# Side-chain substitutions in a nanobody against a Sordariomycetes small secreted protein

The target is a small secreted protein from Sordariomycetes, or possibly one domain of it: MKFTTSLFALAAATGAVAAPSTPLEAVSMMVATPMWTIESMQRTCDKPDTTCTWNFKINTGSGAATACKYVVKASKNASQANGGPVKCGTFTVTSGWSGQFGPDNGFTTLSVVSNKKQIVYPSYTDKQVSGGKVVKPDQKYAPASLP

The starting binder is a nanobody, numbered sequentially rather than by antibody convention: QVQLVESGGGLVQPGGSLRLSCAASGFSFGGLVAPQMGWFRQAPGQGLEAVAAIQIDSPQAYYADSVKGRFTISRDNSKNTLYLQMNSLRAEDTAVYYCAAIPVWYYSGGDNYDYWGQGTLVTVSS

Predicted complex (target, then binder):
């Protein structure tokens, strides 16, 4: 019978080789809580920038993904406005725009809250969503529990 | 009580490197961390400037144009600690650096950092 113990020791020494021992690997090992995927995120704003519509699906890893049409309105600069709350199926969605790094580096953070008090904070730069393009690849988030 | 405590400031020569740490404690919300944390700085006679921010539930990070390529924000969620690696330091990076956090509960809109550290001084000088 072959002694494979030395090979297992070498494999143990290569634990980092099976996957990077980076924050990404640590996040993967925390997958005991299912990751949520925000699918096919697309923001479309009208020409005067008074209405921006965010279309996406919420996939929690159980059941069918929930389609969401999330509308943000403002008298001007809707692409830089806060929005919500809006219901998408059993989820509640809000959003806030950040100009903290200047107007050329704007980004939007959404909150997506389930009826089970789980939350994710999807975020997208203005550049990622410009021109109504669909964000690729889909972005994944580790949900947190609310009290 | 939520506390943010910065460390790692000091005197450094131009072109040098420094690593700032921000230890966060007092989060009573199920072991959760803030959804977003950031570094801000204030140079003498200047307003507060956002330097970098990081999302806690993803690897998404954001930077001011003045520090892109030189500074790296990172975090260790298991230690509830935020980092700022500052490389290729310049005299204009001289400032008090503050760690800040947005609470985990309901998103309150925009850039509402409710928790701040006391600051750590970075001096870049020959």
């Amino acid at each position: 019978m072959k002694f494979t113990t030395s090979l297992f020791a070498l494999a143990a020494a290569t634990g980092a080789v099976a996957a990077p021992s980076t924050p990404l690997e640590a996040v993967s090992m925390m997958v005991a809580t299912p990751m949520w995927t925000i699918e096919s995120m697309q923001r479309t704003c009208d020409k005067p920038d008074t209405t921006c519509t965010w279309n996406f699906k919420i996939n929690t890893g159980s059941g069918a993904a929930t389609a969401c049409k999330y509308v943000v309105k403002a008298s001007k600069n809707a692409s830089q406005a806060n929005g919500g709350p809006v219901k998408c199926g059993t989820f509640t969605v809000t959003s806030g725009w950040s100009g903290q790094f200047g107007p050329d580096n704007g980004f939007t953070t959404l909150s997506v809250v389930s009826n089970k008090k789980q939350i994710v904070y999807p975020s997208y730069t203005d550049k990622q969503v410009s021109g109504g393009k669909v964000v690729k690849p889909d972005q994944k988030y580790a949900p947190a529990s609310l009290p | 009580q939520v506390q943010l405590v910065e460390s790692g400031g000091g005197l450094v020569q131009p072109g040098g490197s420094l690593r700032l740490s921000c230890a966060a404690s007092g989060f009573s919300f199920g072991g959760l961390v803030a959804p977003q944390m950031g570094w801000f700085r204030q140079a003498p006679g200047q307003g507060l400037e956002a330097v970098a921010a990081i999302q806690i539930d993803s690897p998404q990070a954001y930077y001011a144009d003045s520090v892109k390529g030189r500074f790296t924000i990172s975090r260790d969620n298991s230690k509830n600690t935020l980092y700022l690696q500052m490389n290729s330091l310049r005299a204009e990076d001289t400032a008090v650096y503050y760690c800040a956090a947005i609470p985990v509960w309901y998103y309150s809109g925009g850039d509402n950092y409710d928790y701040w550290g006391q600051g750590t001084l970075v001096t870049v000088s020959s």

All structures and outcomes here are computed by structure prediction, and none is measured.

## 1. Positions 58 and 111

The first design changes S to E at position 58, in the binder's CDR2, and D to S at position 111, in CDR3. Originally, S58 rests against target Y141, and D111 hydrogen-bonds to target S98 and Q100.

The design scores far below the starting sequence, which remains the incumbent. No reliable pose emerges, so contacts cannot explain the drop, and neither substitution can be singled out.

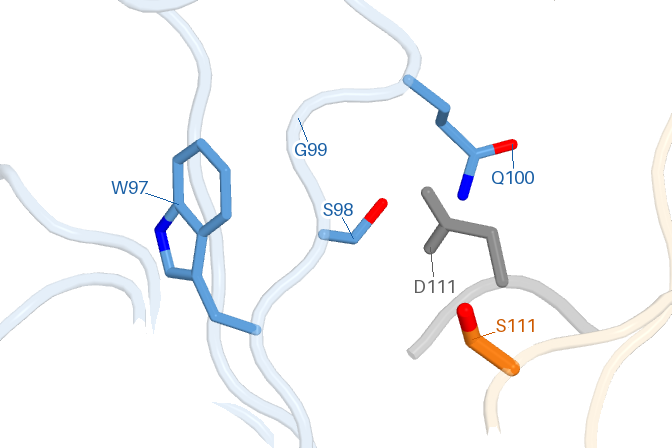
D to S at position 111, overlaid on the earlier pose near target S98 and Q100, with the old side chain gray, the new one orange and target residues blue. Throughout, dashed lines are the polar contacts of just the one model drawn; some don't hold up in repeat predictions, and the text doesn't count them.

## 2. Position 36

In CDR1, the substitution is Q to R at position 36, where the glutamine lies against target F107.

This design scores far above the starting sequence and becomes the incumbent. R36 keeps the F107 contact and adds a hydrogen bond to target T109. As the pose adjusts, binder W105 settles against target T94 and S95, while binder Y107 leaves target S95, G96 and T109. Arginine probably helps by reaching a hydroxyl while still covering the aromatic ring, although the CDR3 rearrangement may also contribute.

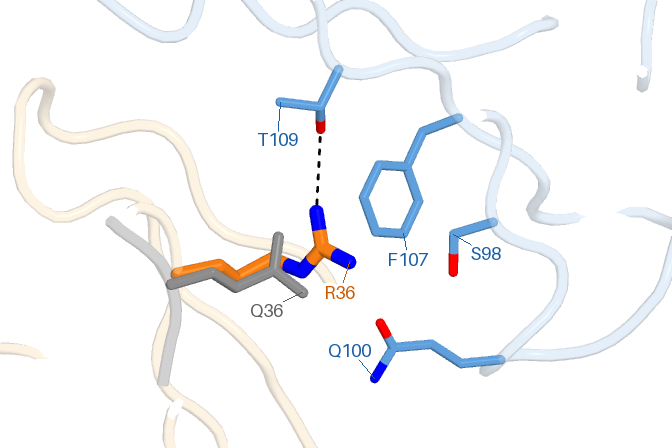
Q to R at position 36, with target S98, Q100, F107 and T109.

## 3. Position 34

This design substitutes A to D at position 34, a CDR1 site with no persistent target contact.

It scores far below the incumbent. The aspartate finds no steady partner either, but the binder moves and its D57 loses contact with target Y141 and A142. The effect appears indirect: a charged side chain may disturb the loop packing that positions other residues.

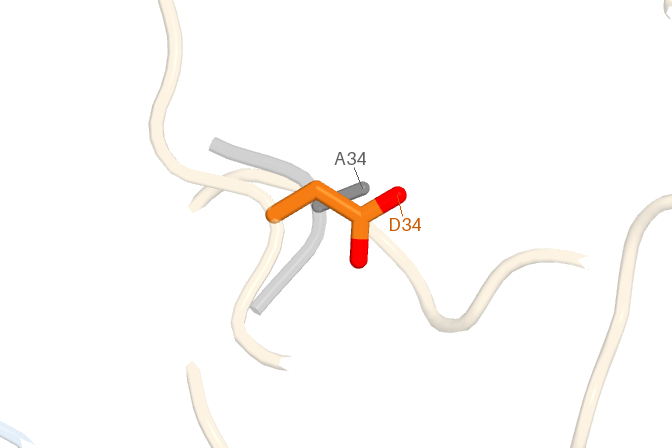
A to D at position 34, with the old binder overlaid on the new pose and no target residue close enough to draw.

## 4. Positions 32 and 108

Here L to I at position 32 accompanies S to R at position 108. In CDR1, L32 only grazes target S145 and P147; in CDR3, S108 has no stable contact.

The design scores about level with the incumbent, which is retained. Although the pose shifts, neither new residue engages the target steadily, suggesting that both lie outside the important part of the interface.

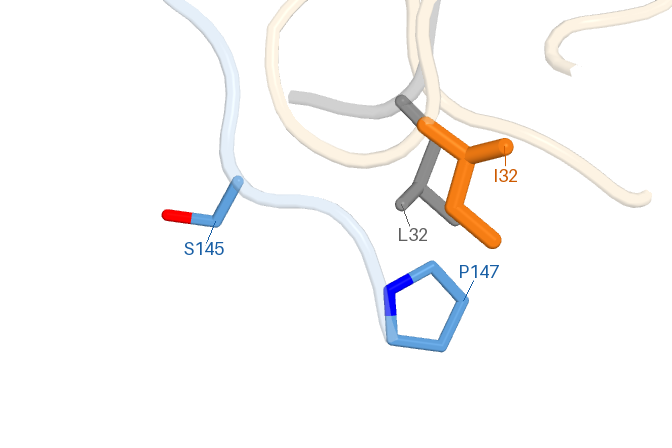
L to I at position 32, with target S145 and P147.

## 5. Positions 32 and 113

L to I at position 32 is now paired with Y to F at position 113. This CDR3 tyrosine both leans on target Q100 and hydrogen-bonds to it.

The pair scores far below the incumbent. F113 still touches Q100 but cannot form the hydrogen bond, and I32 now meets target L146 and P147. In the altered pose, binder Y106 loses its backbone bond to target T94. The missing hydroxyl is the likelier cause, since I32 is tolerated in design 4, but no design tests it alone.

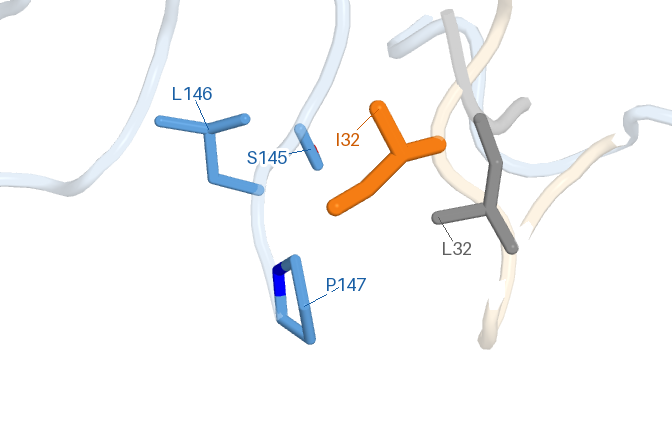
L to I at position 32, with the old binder overlaid on the new pose beside target S145, L146 and P147.

## 6. Position 62

The substitution is Y to F at position 62, in CDR2. The tyrosine sits against target F101, F107 and T125 and hydrogen-bonds to target S123.

The result scores roughly even with the incumbent and is not adopted. F62 preserves the ring contacts, while binder Q55 takes over hydrogen bonding to S123. The ring therefore seems to matter more than the hydroxyl, at least when a neighbour can compensate.

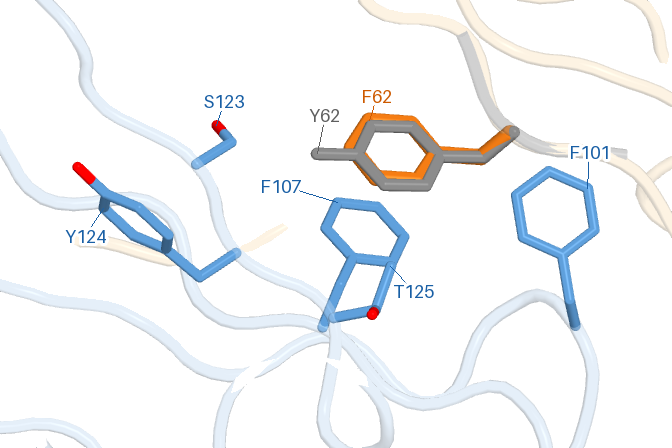
Y to F at position 62, with target F101, F107, S123 and T125.

## 7. Positions 33 and 55

This design combines V to P at position 33 with Q to F at position 55. V33, in CDR1, has no lasting target contact; Q55, in CDR2, touches target S123 and hydrogen-bonds to the backbone of target Y121.

It scores above the incumbent and replaces it, so P33 and F55 are carried forward with R36. F55 gives up the hydrogen bond but lies across target F107, T109 and S123, while P33 makes no steady contact. The pose shifts, and binder K68 loses its bond to target N105. Broader packing by the ring is a plausible explanation, but proline may also stiffen CDR1, and their contributions cannot be separated.

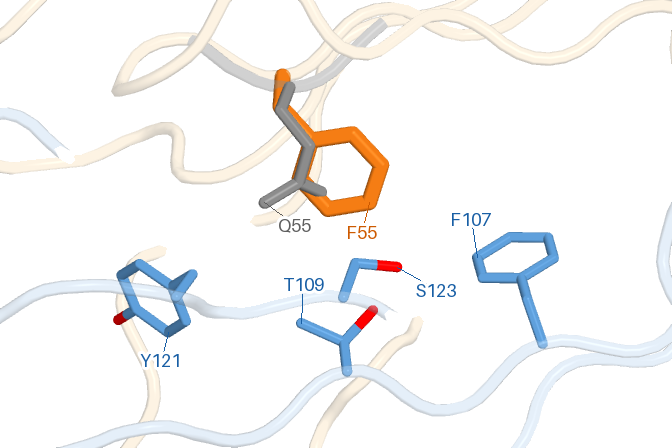
Q to F at position 55, with target F107, T109, Y121 and S123.

## 8. Positions 34 and 109

A to D at position 34 is joined by G to L at position 109, in CDR3. A34 has no regular target partner, and G109 only brushes target N82, T94 and S95.

The combination scores far below the incumbent. L109 reaches target T94, S95, L110, S111 and Y121, but D34 gains nothing, and binder R36 loses its hydrogen bonds to target Q100 and T109. Given design 3, the aspartate may account for much of the decline.

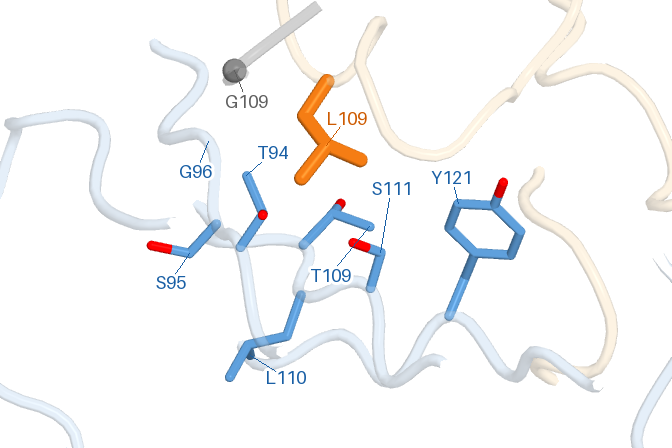
G to L at position 109, with target T94, S95, L110, S111 and Y121.

## 9. Position 106

In CDR3, the design changes Y to P at position 106. The tyrosine covers a hydrophobic patch formed by target V113, I119 and L146, and its backbone hydrogen-bonds to target T94.

This scores below the incumbent. P106 holds no steady contact, and neighbouring binder W105 withdraws from target T94, S95 and T109. Proline lacks both the large ring and a backbone NH, and probably reshapes the loop as well.

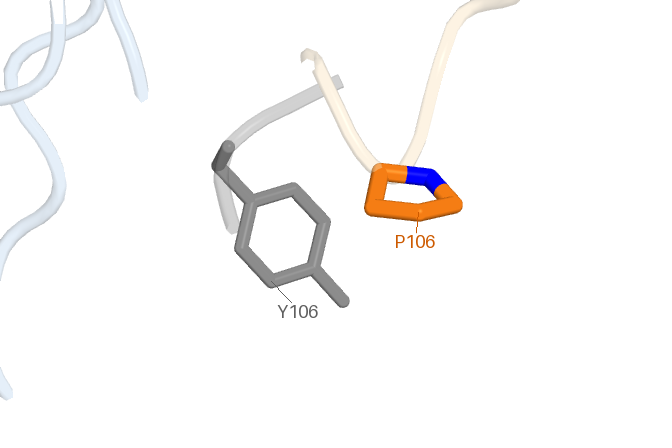
Y to P at position 106, with the old binder overlaid on the new pose and no target residue near enough to draw.

## 10. Positions 34 and 105

The substitutions are A to D at position 34 and W to S at position 105. A34 lacks steady contacts, whereas W105 spans target T94, S95, T109, S111 and Y121 and makes a backbone hydrogen bond to Y121.

Together they score far below the incumbent. S105 retains only the backbone bond, D34 stays unengaged, and binder R36 and D57 both lose contacts. Serine cannot replace the broad indole surface, but its cost is uncertain because D34 alone produces a large drop in design 3.

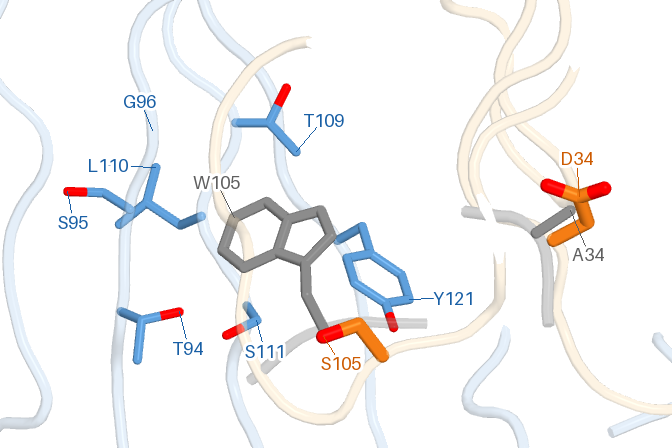
W to S at position 105 and A to D at position 34, with target T94, S95, T109, S111 and Y121.

## 11. Positions 104 and 109

Within CDR3, V to L at position 104 accompanies G to L at position 109. V104 makes only glancing contact with target Y121 and L146, as G109 does with target N82, T94 and S95.

The design scores below the incumbent. L104 meets target L146, and L109 lies on target S95, T109, L110, S111 and Y121, while binder W105 loses target T94. L109 may be competing for surface that the tryptophan already covers; the effect of L104 is unresolved.

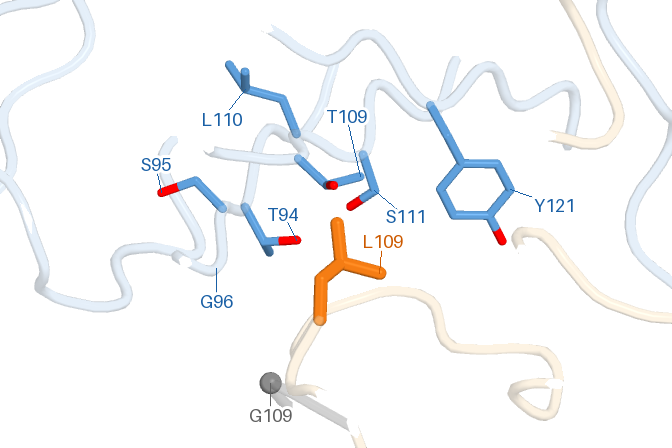
G to L at position 109, with the old binder overlaid on the new pose near target S95, T109, L110, S111 and Y121.

## 12. Position 57

This design substitutes D to G at position 57, in CDR2. The aspartate contacts target Y121 and Y141, hydrogen-bonds to the Y121 backbone, and shares a main-chain hydrogen bond with target A142.

With glycine, the binder scores below the incumbent. Of those interactions, only the A142 bond survives, and binder R36 also loses its bond to target T109. New packing by binder I56 and P59 apparently fails to compensate, suggesting that the aspartate side chain helps anchor CDR2.

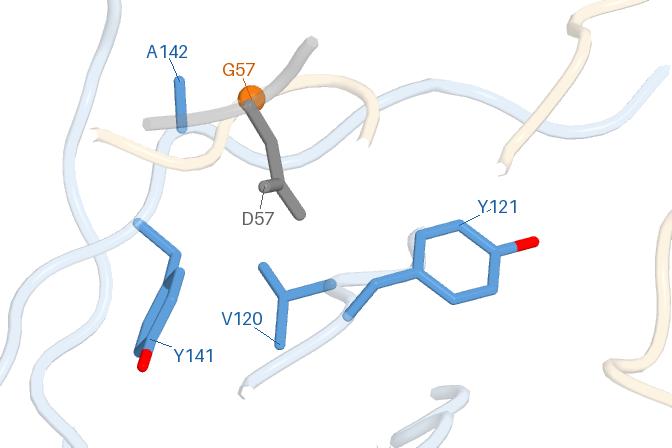
D to G at position 57, with target V120, Y121, Y141 and A142.

## 13. Positions 106 and 109

Y to P at position 106 is combined with G to L at position 109. In the incumbent, Y106 engages target T94, V113, I119 and L146, while G109 skims target N82, T94 and S95.

The pair scores below the incumbent. P106 now touches target L146 and forms a backbone hydrogen bond to target S111. L109 covers a patch including target T94 and S95, both of which binder W105 loses. The new contacts seem a poor exchange for those of the aromatic residues.

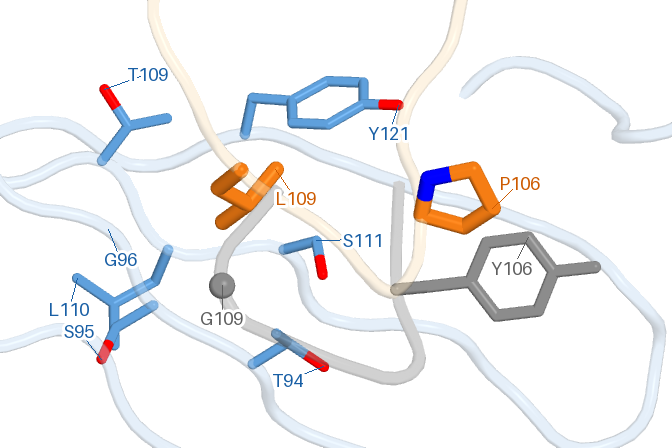
Y to P at position 106 and G to L at position 109, with target T94, S95, L110, S111 and Y121.

## 14. Position 109

G to L at position 109 now appears alone, replacing a glycine in slight contact with target N82, T94 and S95.

It scores below the incumbent, showing that the leucine is unfavourable by itself. L109 presses against target S95, T109, L110, S111 and Y121, and binder W105 again leaves target T94 and S95. The leucine probably displaces a better-fitting residue, and the loop may also need glycine's flexibility.

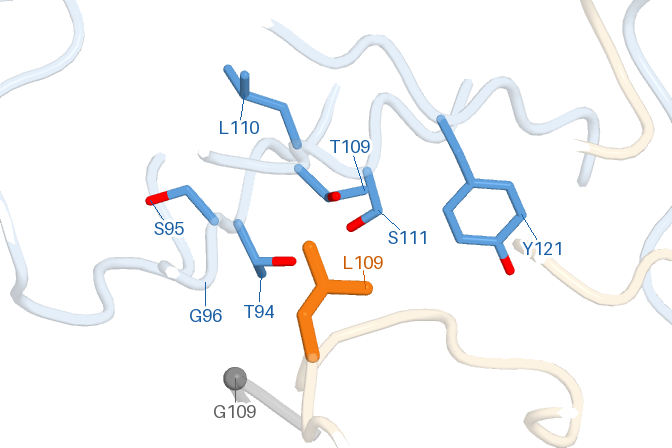
G to L at position 109, with target T94, S95, T109, L110, S111 and Y121.

## 15. Position 34

A to D at position 34 is made alone in the incumbent carrying P33 and F55, where the alanine still has no steady target contact.

The design scores far below the incumbent. D34 remains without a target partner, binder R36 loses its bond to target Q100, and binder D57 separates from target Y141 and A142. The resemblance to design 3 supports an indirect effect on how the loops sit.

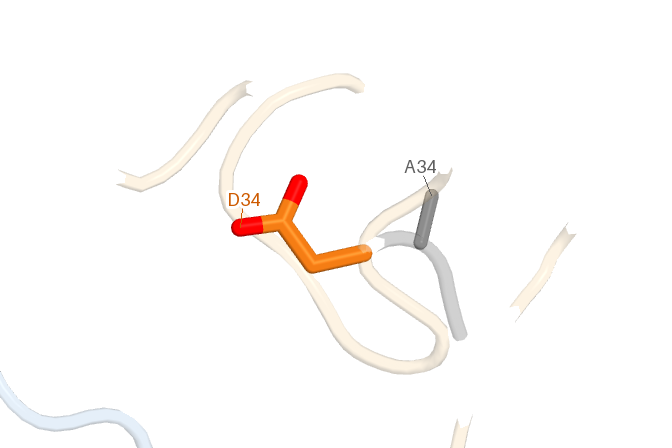
A to D at position 34, with no target residue close enough to draw.

## 16. Position 55

The substitution is F to P at position 55, whose ring rests on target F107, T109 and S123.

The resulting binder scores far below the incumbent. P55 has no stable contact, binder D57 loses target Y141 and A142, and binder Q60 loses its bond to the backbone of target S123. Besides removing the aromatic ring, proline probably distorts CDR2.

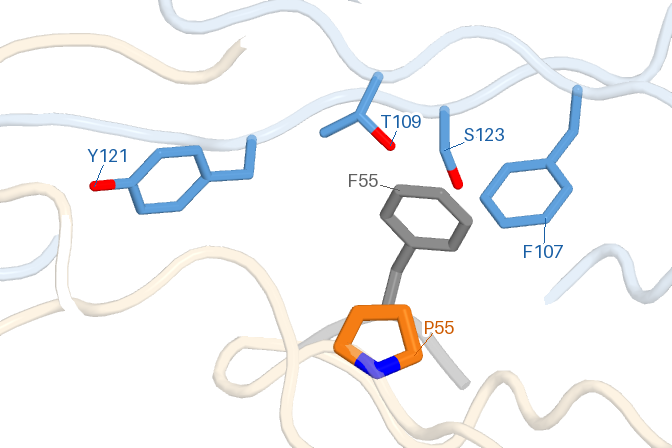
F to P at position 55, with target F107, T109, Y121 and S123.

## What the target wants from a binder

The best design is design 7, which scores far above the starting nanobody and has a confidently predicted interface. It carries V to P at position 33, Q to R at position 36 and Q to F at position 55.

Its sequence is: QVQLVESGGGLVQPGGSLRLSCAASGFSFGGLPAPRMGWFRQAPGQGLEAVAAIFIDSPQAYYADSVKGRFTISRDNSKNTLYLQMNSLRAEDTAVYYCAAIPVWYYSGGDNYDYWGQGTLVTVSS

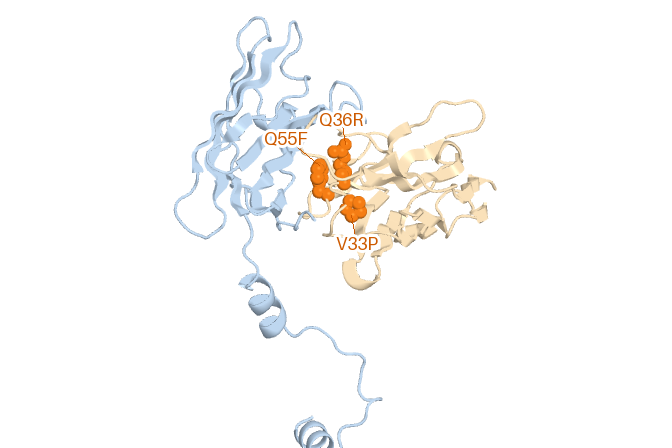
The final complex, with the target pale blue, the binder pale orange and side chains that differ from the start as orange spheres.

Around target F101 and F107, the predictions favor aromatic rings at binder positions 55 and 62, although the gain with F55 is not separated from P33. Beside them, they favor a long hydrogen-bond donor, R36, which reaches target Q100 and T109. Binder D57 is best kept as an acceptor for the backbone of target Y121. The hydroxyl of binder Y113, which bonds to target Q100, probably matters, whereas that of Y62 appears dispensable when Q55 is present.

In CDR3, the predictions favor large aromatic residues: W105 on the target surface around T94, S95 and Y121, and Y106 on target V113, I119 and L146. They also favor keeping binder A34 and G109 small. The substitutions to avoid are aspartate at 34, proline at 55 or 106, glycine at 57 and leucine at 109. In these models, a residue can matter without touching the target, and a side chain that adds contacts can still cost more than it contributes.